Interviewer: A tryptophan sits among the strand residues of this site, on an outer membrane protein beta-barrel domain-containing protein from unclassified Gemmatimonadota.

The target sequence is: MSRLTVRLAIVIAGLALATSSADAQRRMRGGRAVRVDRPGVGARVGYDFDAQHTFLGGQLNFPVGRRWALAPSADFYLGATGTPYRLNVDVKYHPPTAYGFFYLGGGLAILHASGNTNSGANVFGGWEGRRYSPVKPFLEARFVFADRTSFNVLGGINFPL

The starting design, a 69-residue minibinder with two helices, is: DKQAALELTRAMVSILELMLLPELRLARRRADDDGDDDDEEELREEEEGYRGFKVFASAMLEAAELAAQ

Folding the sequences together gives this model.
Amino acid sequence: MSRLTVRLAIVIAGLALATSSADAQRRMRGGRAVRVDRPGVGARVGYDFDAQHTFLGGQLNFPVGRRWALAPSADFYLGATGTPYRLNVDVKYHPPTAYGFFYLGGGLAILHASGNTNSGANVFGGWEGRRYSPVKPFLEARFVFADRTSFNVLGGINFPL
Amino acid sequence: DKQAALELTRAMVSILELMLLPELRLARRRADDDGDDDDEEELREEEEGYRGFKVFASAMLEAAELAAQ
């Protein structure tokens, strides 16, 4: 395991353990109380298998109705010259059979690297857990179709506001 | 490097599982300890969420293994 991977795993593990303890306290008896759908903010780490770089990103989540959300985000590539970045505007759909745990979506991407700016399209699927928690883990697999097609994996945590 | 990518993916899955299992265990305990309808529904939701996590994580890891070749 590379030193970067180990360091990232340790940081993510520490954050997860801290949030799990706080979340466990909130879920004693009132943790199932219905939370009104609210905008949220999240952080994520992922890997782009085409660019072969890890990226670190942030996202917003704006619910639209019961099953949809508008999700702008930004990703910053690590270990690459000039810090390439990606800006996304995505729409997410939570199918009813998953109680909102699974989601599908797509959107538009703007990719900037080496002074060049390209556009692309996103298609993705994911899982987001702990529906009523102030700390919601997620995993996502994503395809980005631009001048090249890229497969990405990513995971992180969303915080409903 | 592609092996590091696979290890990162596995680490993300493992860390998220560490967040989920204590909550599932607590939900089971509440339902067992004279739980009401709300406690049983909470357990059902936690179990469904965890099962969904395992399914998605397994599929994502397979896709990552293919992409790493």

Designer: Every structure and outcome here reflects a computed view of the interface rather than a laboratory measurement.

Interviewer: Binder Ala68, on the second helix, grazes target Phe49. Ala68Met would impair recognition. True?

Designer: True, predicted recognition is worse. Methionine rests against Phe49, so the contacts don't explain the decline.

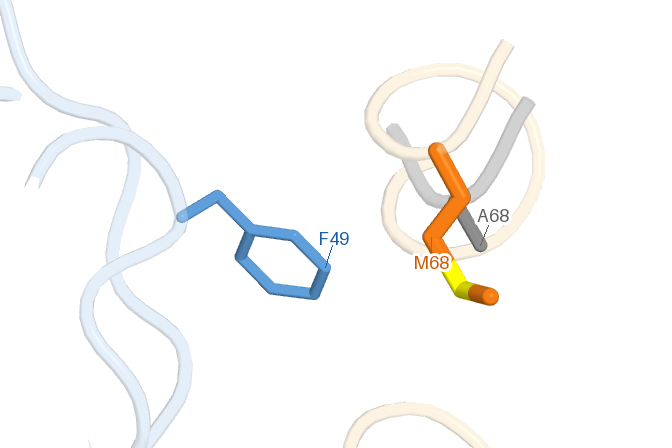
Ala68Met beside target Phe49, with the old side chain gray, the new one orange and target residues blue. Throughout, dashed lines are the polar contacts of just the one model drawn; a bond that most other predictions lack is treated as absent in the text.

Interviewer: Binder Ala5, on the first helix, lies against target Tyr47 and Phe49. Could Ala5Leu boost binding?

Designer: No, predicted binding falls sharply, with no reliable placement of the binder. Leucine probably needs more room than these rings allow.

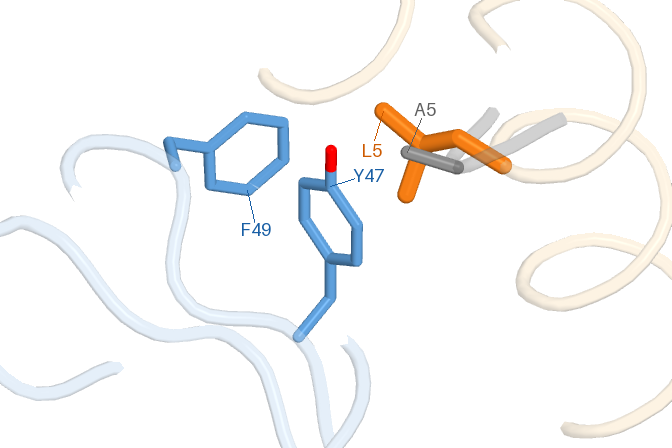
Ala5Leu with target Tyr47 and Phe49.

Interviewer: Binder Glu46, on the second helix, forms a salt bridge with target Arg27. Should we expect Glu46Trp to improve things?

Designer: No, expect a decline. Tryptophan meets target Tyr132 instead, the binder shifts, and its Leu20 and Glu23 lose packing against target Arg130. The lost charge pair or the bulky ring may be responsible.

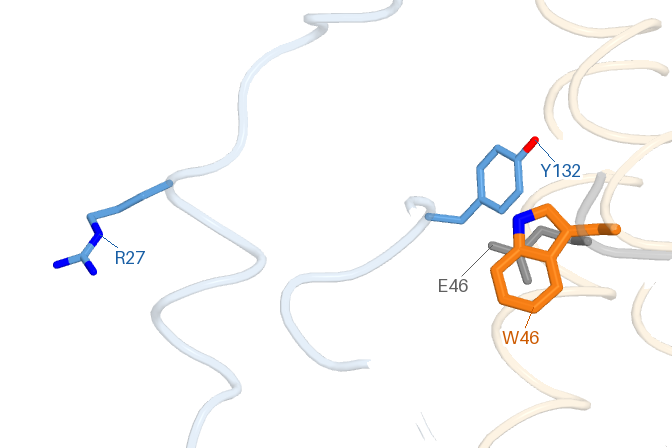
Glu46Trp with target Arg27 and Tyr132.

Interviewer: On the same helix, Glu41 touches target Arg32 and pairs with its charge. What happens with Glu41Ser?

Designer: Predicted binding stays put. Serine finds no lasting partner, which suggests that this salt bridge is dispensable.

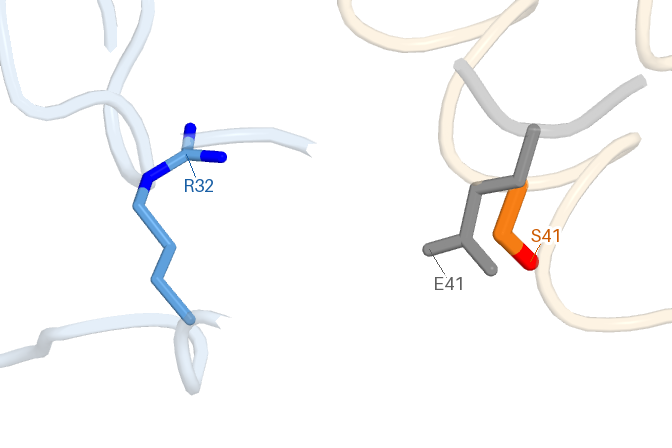
Glu41Ser with target Arg32.

Interviewer: Further along, binder Ala57 just brushes target Leu139. Would I regret ordering Ala57Met?

Designer: Probably; predicted binding gets far worse, and no dependable complex emerges. A long side chain may keep the helix from lying close to the strands.

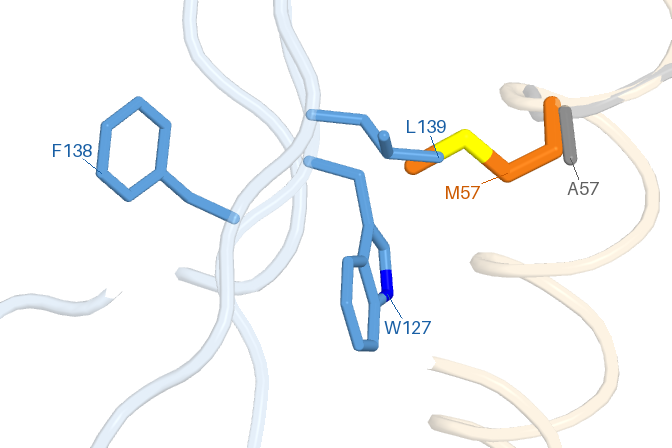
Ala57Met laid onto the earlier design's pose, with target Trp127, Phe138 and Leu139.

Interviewer: Back to binder Ala5, against target Tyr47 and Phe49. Is Ala5Ile a help, a hindrance or neither?

Designer: A large hindrance in the prediction, which leaves the binder's position uncertain. Isoleucine branches differently from leucine yet fares similarly, pointing to bulk as the problem.

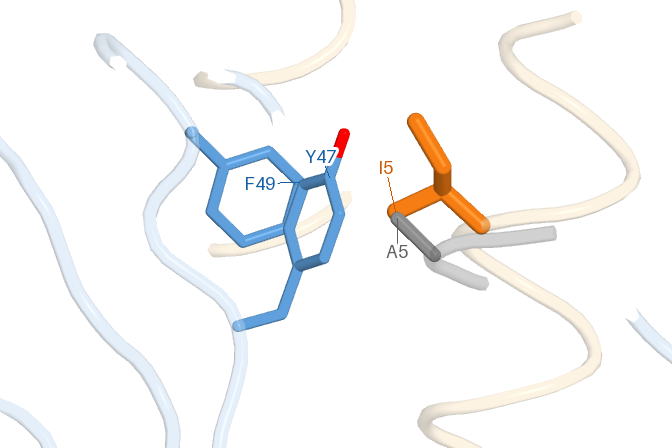
Ala5Ile with target Tyr47 and Phe49.

Interviewer: Binder Leu20, on the first helix, contacts the target's tryptophan, Trp127, and its Arg130. Leu20His would impair recognition. True?

Designer: True, predicted recognition suffers badly, with no convincing docked arrangement. Polar histidine probably covers the tryptophan ring and arginine's hydrocarbon stem less well. The start remains the running best.

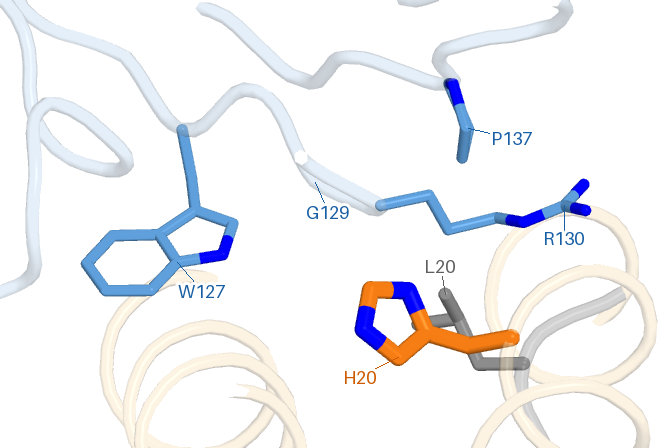
Leu20His with target Trp127, Gly129, Arg130 and Pro137.

Interviewer: Later in that helix, Leu26 rests on target Ala24. Could Leu26Arg boost binding?

Designer: Yes, it is predicted to, and this becomes the running best. Arginine has no stable target contact, but the binder shifts, bringing its Ala59 to target Leu15 and its Leu66 to target Leu8. Binder Arg30 also leaves the like-charged target Arg27, so the benefit may be indirect.

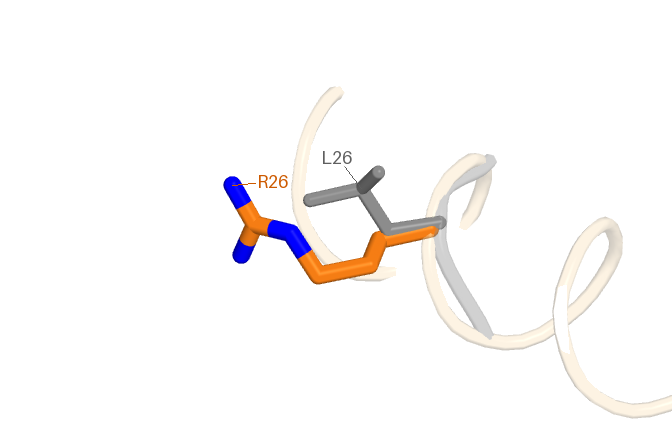
Leu26Arg, with the old binder laid onto the new pose and no target residue near enough to draw.

Interviewer: We carry Arg26 forward, then. Binder Met60, on the second helix, lies across target Leu139 and Val153. Should we expect improvement from Met60Asn?

Designer: No, expect a steep decline, with no trustworthy placement. Short, polar asparagine likely cannot fill this hydrophobic patch, and burying an unpaired amide is costly.

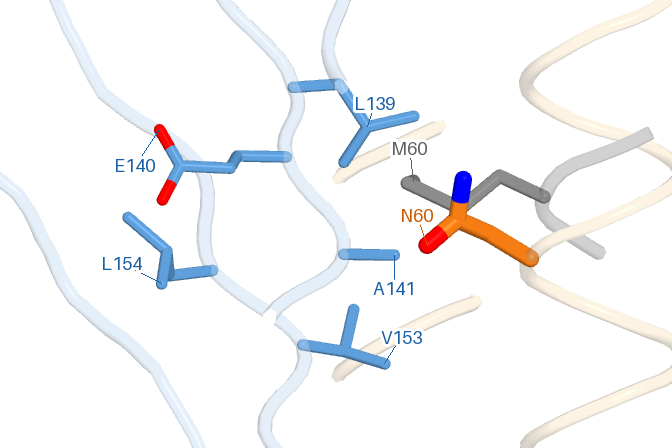
Met60Asn with target Leu139, Ala141, Val153 and neighbors.

Interviewer: One turn along, binder Ala64 touches target Phe49. What happens with Ala64Gln?

Designer: Predicted binding decreases greatly, and the complex is poorly defined. Glutamine may be too long for the space, and its polarity may add to the cost.

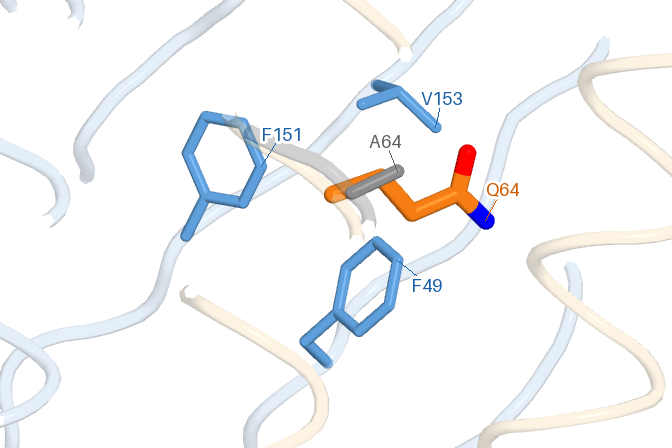
Ala64Gln laid onto the earlier design's pose, with target Phe49, Phe151 and Val153.

Interviewer: Ala5Gly removes the binder's methyl group from against target Tyr47 and Phe49. Would I regret ordering that substitution?

Designer: No, predicted binding improves, and Gly5 joins Arg26 in the running best. Glycine only skims the rings, while binder Asp1 gains a backbone hydrogen bond with target Gln52. Binder Lys2 also reaches Gln52, and binder Leu8 meets target Gly46. Losing the methyl plausibly lets the helix settle closer.

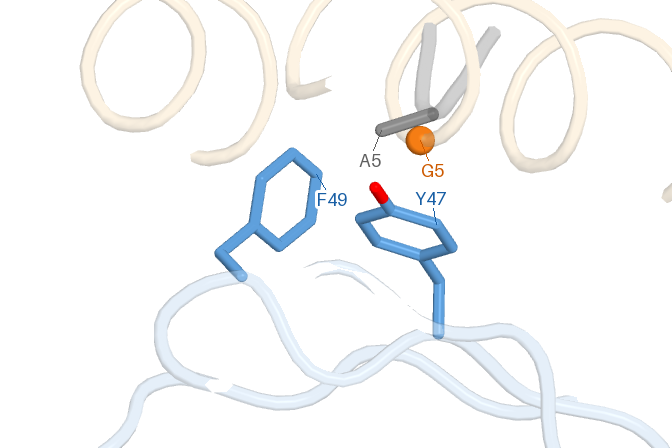
Ala5Gly with target Tyr47 and Phe49.

Interviewer: With binder Gly5 skimming those rings, what is your verdict on Gly5Phe?

Designer: A major hindrance to predicted binding, leaving no credible pose. Aromatic rings can stack, but there seems to be no space for another here.

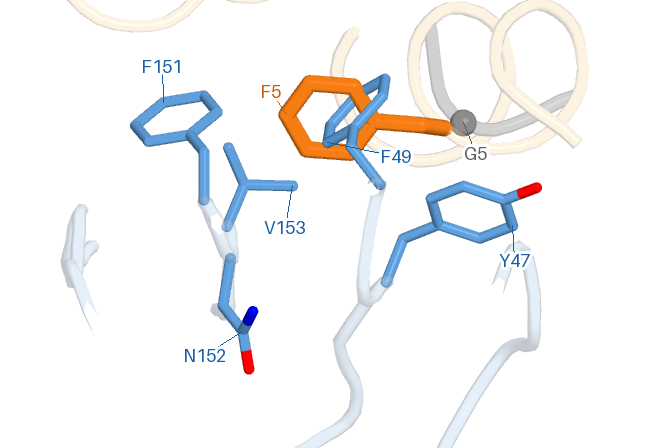
Gly5Phe laid onto the earlier design's pose, with target Tyr47, Phe49, Phe151 and neighbors.

Interviewer: At that same lightly touching glycine, Gly5Met would impair recognition. True?

Designer: True, and the predicted loss is large. Methionine contacts target Tyr47, but binder Asp1 loses its backbone hydrogen bonds with target Tyr47 and Gln52, and binder Leu8 leaves target Gly46. Even a flexible side chain appears to prop this end away.

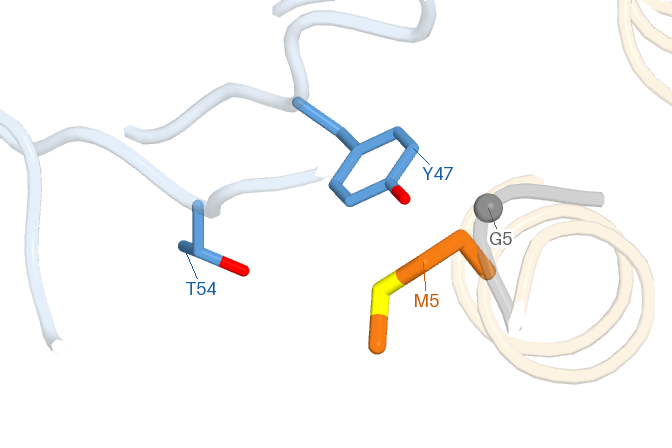
Gly5Met with target Tyr47 and Thr54, the old binder laid onto the new pose.

Interviewer: Binder Ala64 still sits against target Phe49. Could Ala64Met boost binding?

Designer: No, it is expected to reduce binding substantially. Methionine reaches target Phe49, Phe151 and Val153, but the pose shifts. Binder Lys2, Phe53 and Ala67 part from target Gln52, Leu139 and Phe151, respectively. Its length probably buys local contact at the expense of the wider fit.

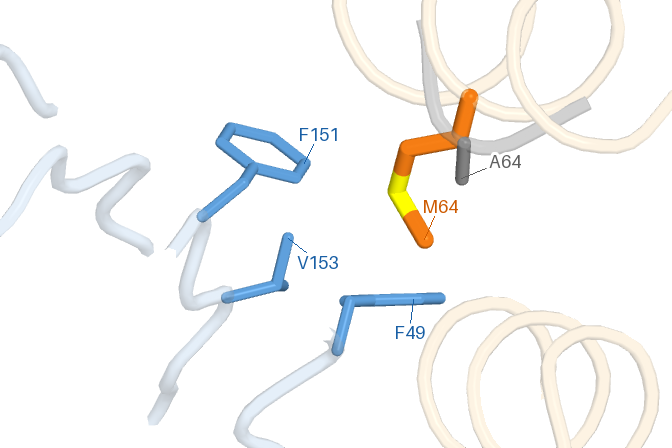
Ala64Met with target Phe49, Phe151 and Val153, the old binder laid onto the new pose.

Interviewer: In the running best, binder Glu46 no longer has a consistent target partner. Should we expect improvement from Glu46Leu?

Designer: No, expect no meaningful change. Leucine grazes target Arg130, and in a shifted pose binder Glu45 meets target Tyr99. Unlike in the tryptophan trial, there is no salt bridge to lose, which may explain the tolerance. Glu46 stays.

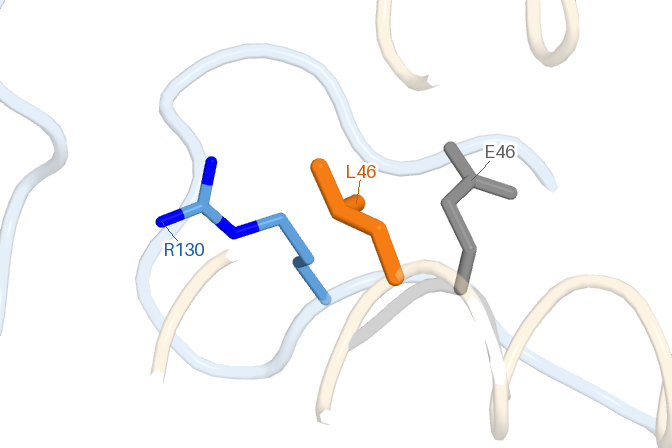
Glu46Leu with target Arg130.

Interviewer: Take binder Ala64 against target Phe49 again. What happens with Ala64Val?

Designer: Predicted binding holds level, so alanine stays. Valine touches target Phe49, Phe151 and Val153, but the binder shifts and loses other contacts, including its Glu23 salt bridge with target Arg130. Compact valine seems to fit where the longer glutamine and methionine do not.

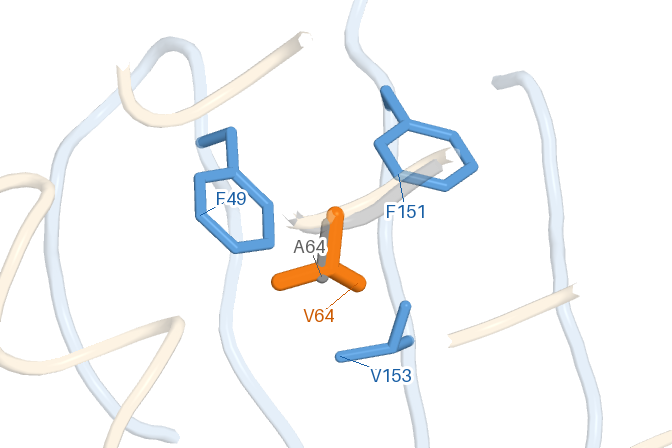
Ala64Val with target Phe49, Phe151 and Val153, the old binder laid onto the new pose.

Interviewer: Binder Phe56, on the second helix, covers target Gly125 and Gly126, amid Phe102, Trp127, Leu139 and Glu140. Would I regret ordering Phe56Trp?

Designer: Not really; predicted binding is about the same, and Phe56 stays. Tryptophan covers much the same patch and hydrogen-bonds to the backbone of target Leu139. Losses elsewhere, such as binder Phe53 leaving Leu139, may offset that gain.

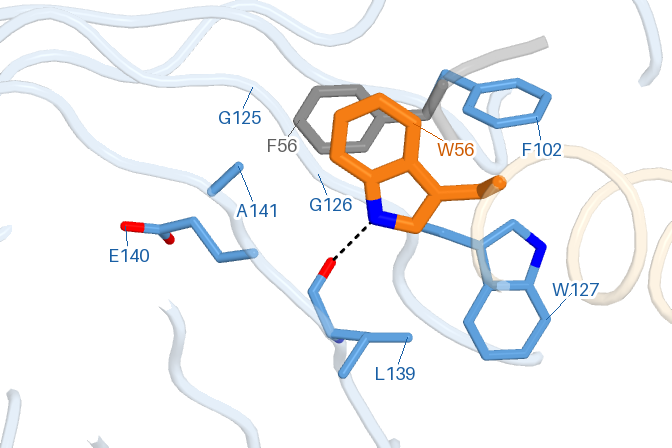
Phe56Trp with target Phe102, Gly125, Gly126, Trp127, Leu139 and neighbors.

Interviewer: Which design is best overall?

Designer: The one combining Leu26Arg and Ala5Gly, which ranks far above the start and has a confidently predicted interface.

Its sequence is: DKQAGLELTRAMVSILELMLLPELRRARRRADDDGDDDDEEELREEEEGYRGFKVFASAMLEAAELAAQ

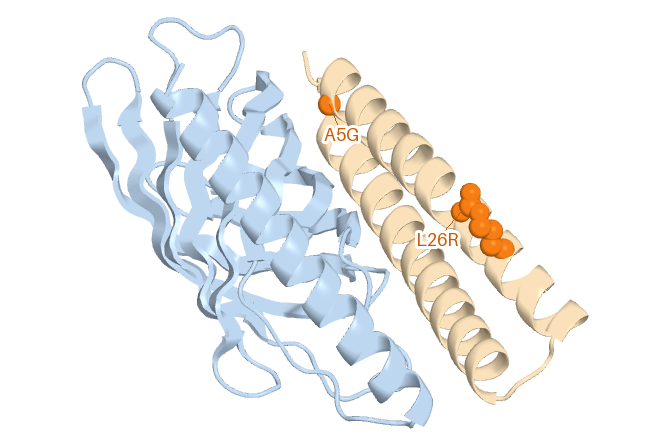
The whole final complex, with the target pale blue, the binder pale orange and the Ala5Gly and Leu26Arg positions as orange spheres.

Interviewer: So what does this target want from a binder?

Designer: The predictions favor a hydrophobic face lying close to the strands. On the binder's first helix, Leu8, Met12 and Leu16 cover a surface that includes target Tyr47, Val153 and Leu139, while binder Leu20 meets target Trp127. On the second, Phe53 and Met60 flank target Leu139, and either phenylalanine or tryptophan at 56 suits the space over the target's paired glycines.

Near target Tyr47 and Phe49, they favor small binder residues: glycine at 5, alanine or valine at 64, and alanine over methionine at 68. Arginine is preferred to leucine at 26, apparently indirectly, while the salt bridge from 41 seems optional. They disfavor polar replacements such as histidine at 20 or asparagine at 60, tryptophan at 46, and long or bulky side chains at 5, 57 and 64, even when these add local contacts.